User: What chemical problem does this site on the Knr4/Smi1-like domain-containing protein from Betaproteobacteria pose for a minibinder?

Reply: It mixes acidic side chains, aromatic rings and a glycine-rich loop, so a binder has to accommodate charge, bulk and exposed backbone together. The structures and binding effects discussed here may be plausible, but all are computed rather than measured.

User: The target sequence is: MLKGDIPDKRECVLRDFERTINQTLPAAYRQFLLSTGGDTPLGNSFVVDEGDETWETEVSFFGLQTGAYCLYSVPENFIEYKGRIPTHLIPIGNDPGGNLICISIADETRGQVFFADHEYFSYDGEPNNDNAKFLAESITDFLDSLRDCLRN

The starting binder is: MTPRERLRIIVRQMPVFRTGATNAKALEAMREVPKQFPEEAATKKGRNELYALFWEVVKEVVAE

Predicted complex (target, then binder):
Amino acid sequence: MLKGDIPDKRECVLRDFERTINQTLPAAYRQFLLSTGGDTPLGNSFVVDEGDETWETEVSFFGLQTGAYCLYSVPENFIEYKGRIPTHLIPIGNDPGGNLICISIADETRGQVFFADHEYFSYDGEPNNDNAKFLAESITDFLDSLRDCLRN
Amino acid sequence: MTPRERLRIIVRQMPVFRTGATNAKALEAMREVPKQFPEEAATKKGRNELYALFWEVVKEVVAE
């Protein structure tokens, strides 16, 4: 359970966020948030393929915290990263380097999971959709792909 | 002086960490780090290691 998570408040926080984005989150992700509060699995490692390099990293999921812990929440990180990444990508977690794991709410890619490398974030213009790297077809597939490969 | 020790000095001097930075604001501050570690920053692998070390140091400094 994430620090500051309040299970009885998850539904309300989630509905308020869906109102902010004017649509529902992908169903599997919605269920993950409601059932776990965004809790990170013990095995949380995955590989990023950026074409000319592959490397390993870890995900720490955002949750539905409010108040003092809202900095670790999906709603807060959506607001704070607005303009840095394509608008159809919702930040759902980060890695140790400050990159984002995102889920798509665009019709064509709805529910797909992407990696957004912070070196390609936009600070002076429109976000570039081509810089997000595909990770999985769904949050379920992404979670199934995670393992403990960074610990020797 | 180790990169970790150098980063502690740098992070303690960053105003953003005195007032409770958001992840996005801390990330903006992190963009200045590669400028002070040119050898490590020459490769993607070196930059990724610097970024991970920066976040570890931020957690340590904020917890003090």

Does leucine in place of Tyr51, in the binder's third helix, tend to improve or spoil binding?

Reply: It is predicted to spoil it badly. Tyr51 lies against the target's Gly97, His118 and Glu119 and hydrogen-bonds to Glu119. Leucine has neither the ring nor the hydroxyl, and the mutant finds no reliable docking position. The starting design remains the incumbent, the best so far.

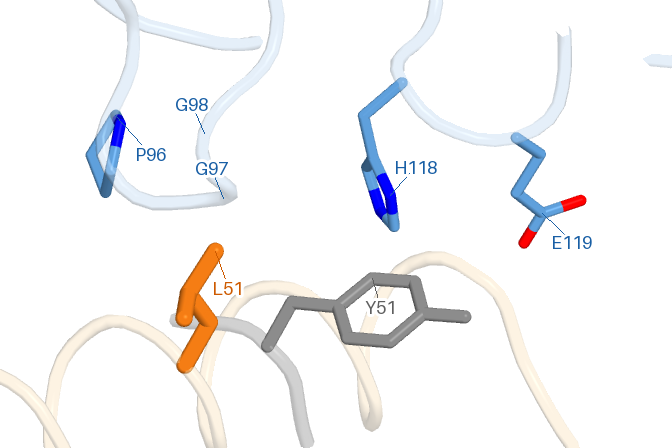
Leucine in place of Tyr51 near the target's Gly97, His118 and Glu119, with the old side chain gray, the new one orange and target residues blue. Dashes in these pictures mark polar contacts in a single prediction; some don't hold up in repeat predictions, and the text doesn't count them.

User: Tell me whether glutamate in place of Arg47, in the same helix, affects binding.

Reply: It seems to: predicted binding weakens. Arg47 rests on the target's Glu119 and forms a salt bridge with it. Glutamate would set like charges together, which may be why no convincing complex emerges.

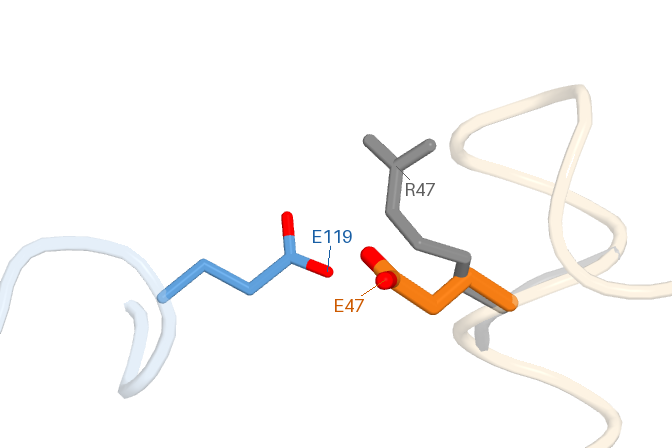
Glutamate in place of Arg47, overlaid on the incumbent's pose beside the target's Glu119.

User: Does glutamate in place of Arg31, in the second helix, compromise recognition?

Reply: Yes, severely, in the prediction. Arg31 packs against the target's Tyr123, whereas the mutant's placement is uncertain. A short, negative side chain is probably a poor partner for that ring.

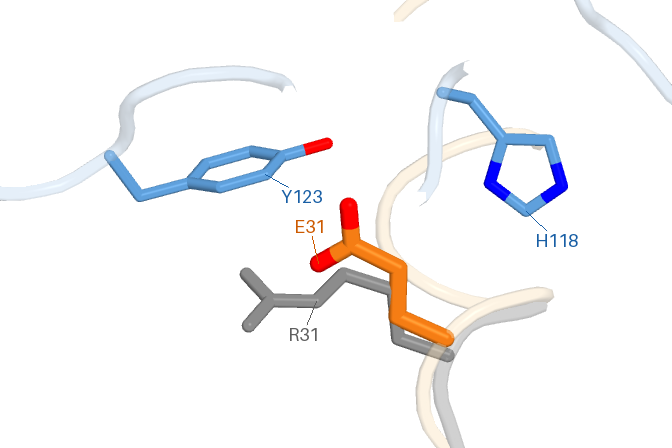
Glutamate in place of Arg31, overlaid on the incumbent's pose near the target's His118 and Tyr123.

User: What does lysine in place of Arg47 do to the strength of the complex?

Reply: It weakens the modelled complex greatly, leaving no dependable pose. Positive charge is evidently not enough. Since both replacements fail, the contact with the target's Glu119 may need arginine's reach and its flat guanidinium group.

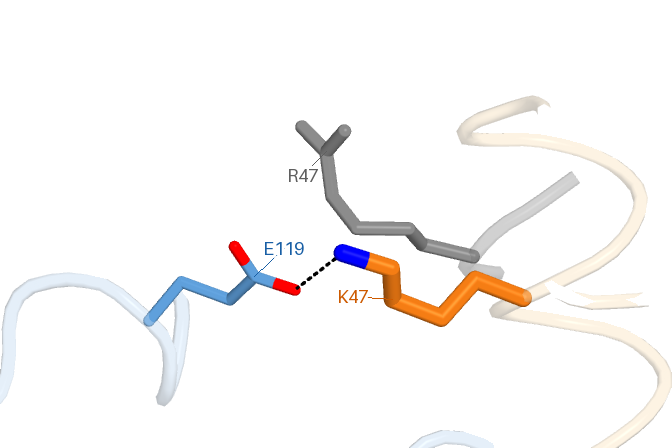
Lysine in place of Arg47, with the target's Glu119.

User: With leucine in place of Asn48, in the third helix, does the mutant bind less well than the incumbent?

Reply: Yes, it is expected to bind far less well. Asn48 only grazes the target's Trp55, yet with leucine there is no trustworthy binding mode. So slight a contact does not explain the loss.

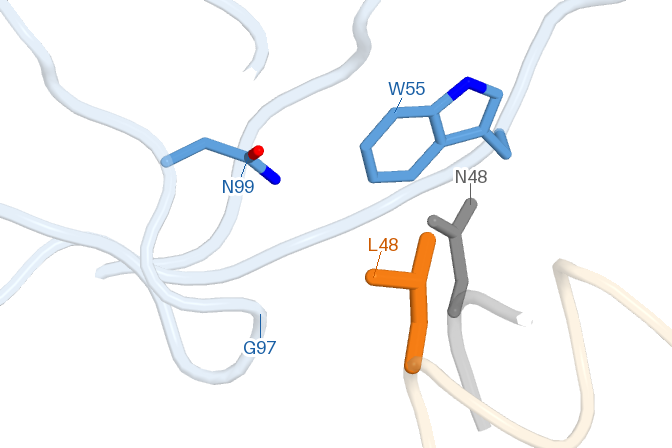
Leucine in place of Asn48, near the target's Trp55, Gly97 and Asn99.

User: Does lysine in place of Arg31 improve affinity?

Reply: No, predicted affinity drops, and the docking is again unsettled. Keeping the charge costs less than reversing it, but the target's Tyr123 seems to prefer arginine, whose planar tip can lie against an aromatic ring.

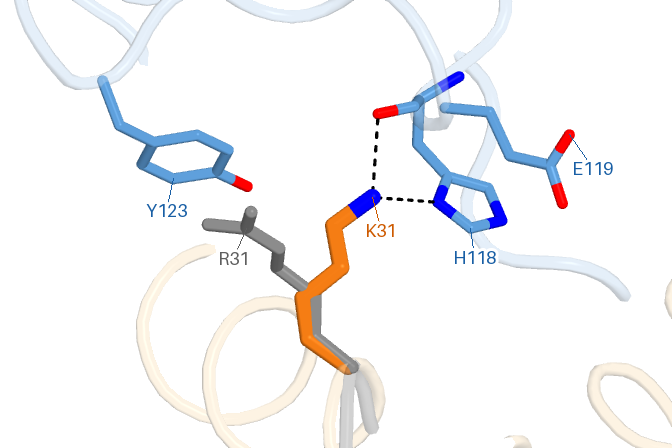
Lysine in place of Arg31, near the target's His118, Glu119 and Tyr123.

User: Would lysine in place of Ala52, in the third helix, help or harm binding?

Reply: It is predicted to help greatly. Ala52 hardly reaches the target's Pro96 and Gly97, while lysine packs against Pro96. Its flexible hydrocarbon stem probably covers the proline, and its charge may suit this acidic target, though no salt bridge appears. This mutant becomes the incumbent.

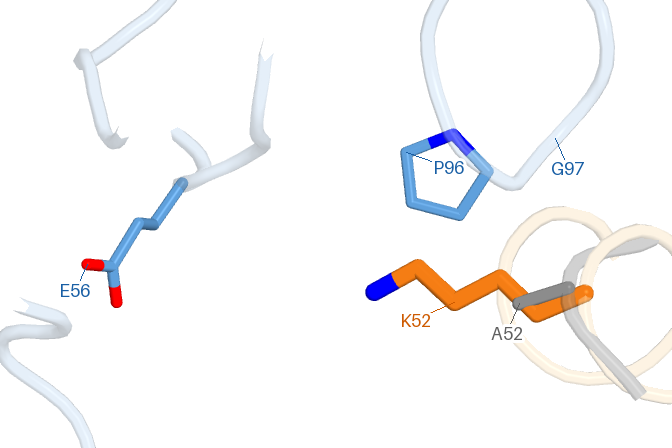
Lysine in place of Ala52, near the target's Glu56, Pro96 and Gly97.

User: Tell me whether glutamine in place of Met30, in the second helix, changes binding.

Reply: It seems to: computed binding weakens sharply. Methionine packs against the target's His118. Glutamine trades that for hydrogen bonds to His118 and the backbone of Gly97, while the binder's Lys44 loses touch with the target's Glu53. The new bonds may not repay the lost packing in this setting, so methionine stays.

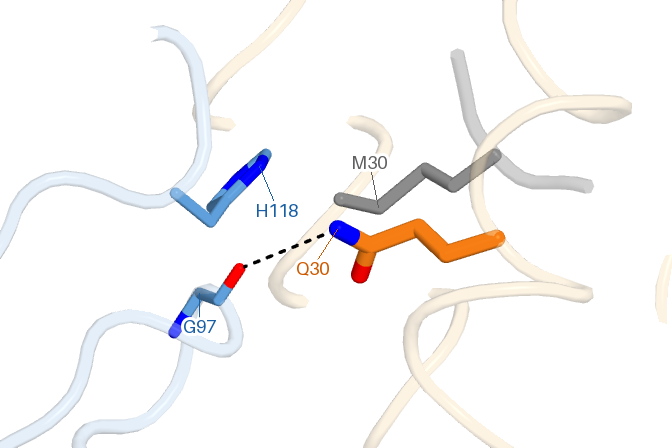
Glutamine in place of Met30, with the target's Gly97 and His118.

User: Is recognition compromised by lysine in place of Leu27, also in the second helix?

Reply: Yes, the modelled damage is large. Leu27 sits against the target's Gly98, His118 and Phe121, and the mutant cannot be placed with confidence. A long, charged side chain is probably hard to fit among those rings.

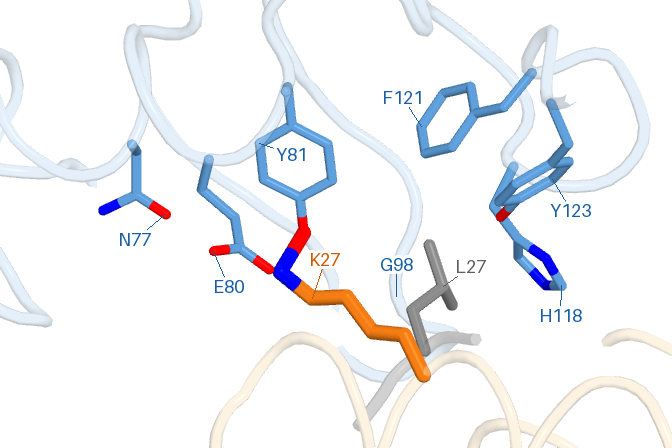
Lysine in place of Leu27, near target residues including Tyr81, Gly98, His118 and Phe121.

User: How does glutamine in place of Lys44, in the third helix, affect the strength of the complex?

Reply: It is predicted to weaken it greatly. Lys44 forms salt bridges with the target's Asp117 and Glu119 and leans on Glu53. Neutral glutamine cannot offset that cluster of acids, and no credible pose results.

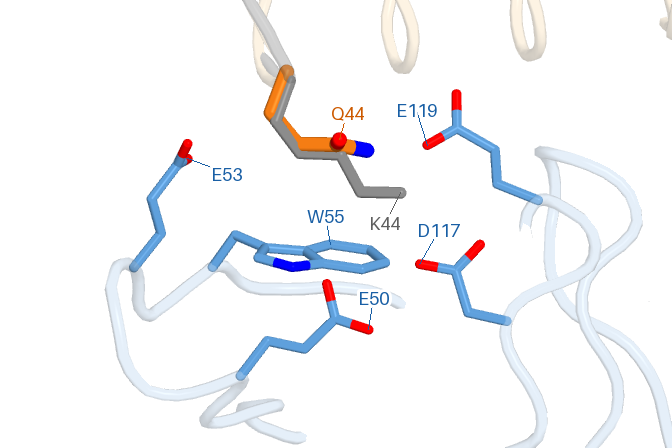
Glutamine in place of Lys44, overlaid on the incumbent's pose near the target's Glu50, Glu53, Asp117 and Glu119.

User: With alanine in place of Lys44, is binding poorer than the incumbent's?

Reply: Yes, far poorer by prediction, again without a well-defined complex. Both a long and a short neutral replacement fail, which points to the positive charge as what this position supplies.

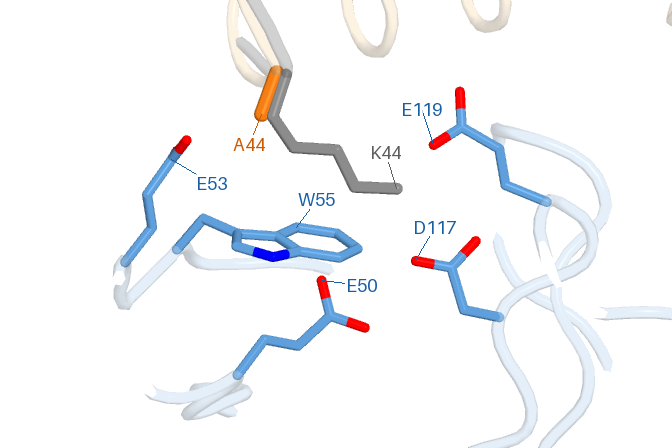
Alanine in place of Lys44, overlaid on the incumbent's pose near the target's Glu50, Glu53, Asp117 and Glu119.

User: Does phenylalanine in place of Lys52 raise affinity?

Reply: No, expected affinity falls steeply. The ring keeps the contact with the target's Pro96 and adds Gly97, while the binder's Lys44 shifts its packing from the target's Glu53 to Glu119. Covering the proline is apparently insufficient. With alanine also inferior here, lysine's charge or flexible reach probably matters, and it is kept.

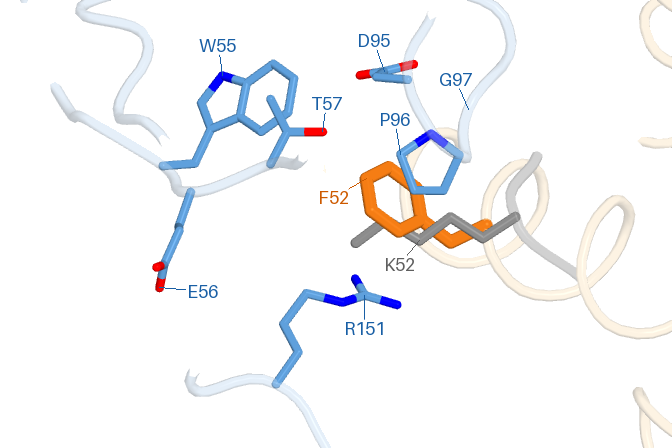
Phenylalanine in place of Lys52, near target residues including Glu56, Asp95, Pro96 and Gly97.

User: Does alanine in place of Leu27 tend to improve or spoil binding?

Reply: It is predicted to improve it greatly. Alanine gives up leucine's packing and only brushes the target's Tyr81, Phe121 and Tyr123. The backbone of the binder's Asn23 gains a hydrogen bond to the target's Tyr81, although the binder's Glu28 loses its salt bridge to the target's Arg84. Given lysine's failure too, a small residue may let the helix seat better. This is the new incumbent, carrying Ala27 and Lys52.

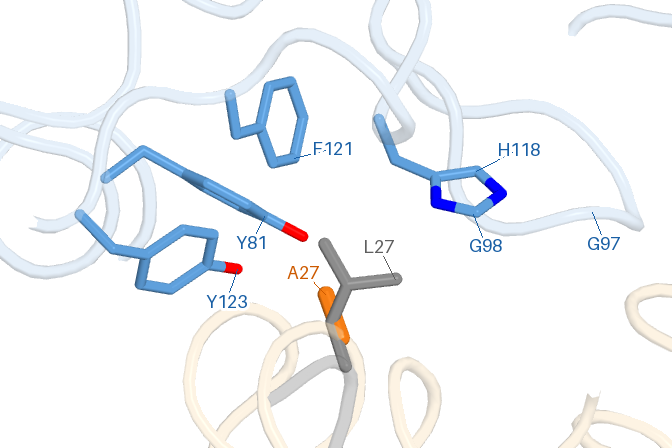
Alanine in place of Leu27, near target residues including Tyr81, His118, Phe121 and Tyr123.

User: Tell me whether aspartate in place of Glu28, in the second helix, affects binding.

Reply: It seems to: modelled binding weakens greatly. Glutamate packs against the target's Tyr123, while the shorter aspartate loses that contact and makes a salt bridge with Arg84. The binder's Met30 and Trp55 also gain packing, on the target's Gly97 and Pro96 respectively. These gains leave the drop unexplained, though the lost ring contact and aspartate's poorer fit in helices may contribute.

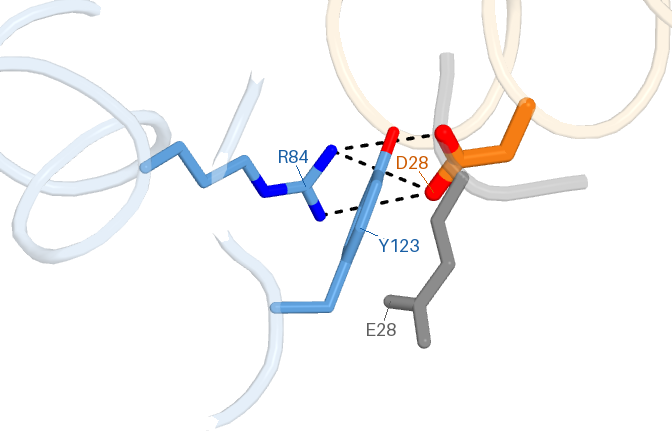
Aspartate in place of Glu28, with the target's Arg84 and Tyr123.

User: Does phenylalanine in place of Tyr51 compromise recognition?

Reply: Yes, in the prediction it does. The ring still lies against the target's Gly97, His118 and Glu119, but the hydrogen bond to Glu119 goes, as does one from the binder's Asn23 to the backbone of the target's Leu71. Alongside leucine's heavier loss, this suggests that both ring and hydroxyl contribute.

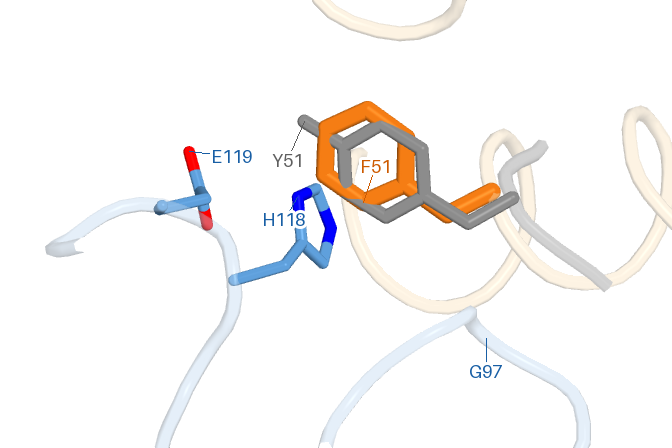
Phenylalanine in place of Tyr51, with the target's Gly97, His118 and Glu119.

User: What does glutamine in place of Met30 do to the strength of the present complex?

Reply: It is predicted to strengthen it. Glutamine again hydrogen-bonds to the target's His118 and Gly97 backbone, but now also preserves methionine's packing on His118. The salt bridge from the binder's Glu28 to the target's Arg84 returns. The only sequence difference from the earlier glutamine mutant is Ala27, so removing leucine's bulk plausibly lets glutamine settle. The mutation is kept.

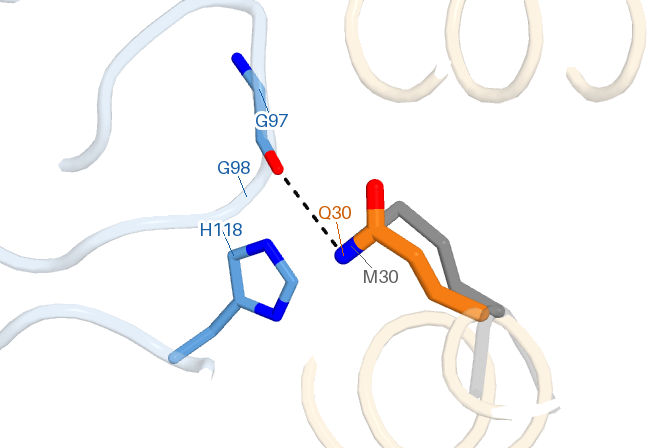
Glutamine in place of Met30, with the target's Gly97, Gly98 and His118.

User: Which design is best overall?

Reply: The one combining Ala27, Gln30 and Lys52, which has a confidently modelled interface and is predicted to bind far better than the starting design.

Its sequence is: MTPRERLRIIVRQMPVFRTGATNAKAAEAQREVPKQFPEEAATKKGRNELYKLFWEVVKEVVAE

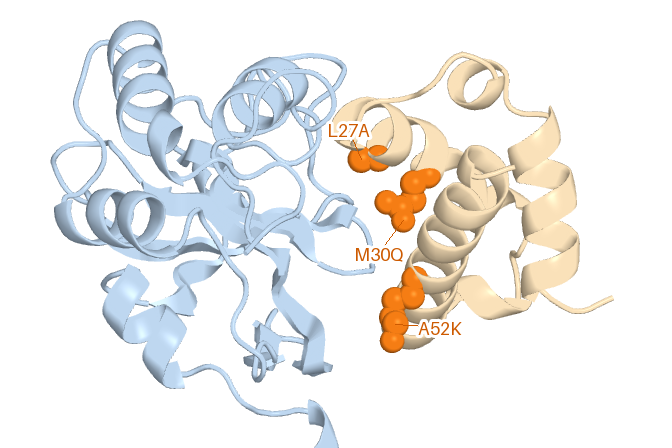
The final complex, with the target pale blue, the binder pale orange and the side chains that differ from the start as orange spheres.

User: What does this target want from a binder?

Reply: On the binder's third helix, the predictions favor Lys44 and Arg47 facing the acids around the target's Glu119, Tyr51 offering both ring and hydroxyl, and Lys52 over the target's Pro96. On the second, they favor Glu28 and Arg31 against the target's Tyr123, a small residue at 27 and, only alongside it, Gln30 bonding to the target's Gly97 and His118. The binder's Thr22, Asn23 and Ala24 meet the target around Glu80 and Tyr81, and its Trp55 covers the target's Gly97 and Gly98, though these positions are untested.

The predictions argue against neutralizing the binder's Lys44, replacing Arg31 or Arg47 even with lysine, shortening Glu28, or putting lysine at 27, leucine at 48 or phenylalanine at 52. Added contacts alone do not ensure better predicted binding, and a mutation's value can depend on its neighbors.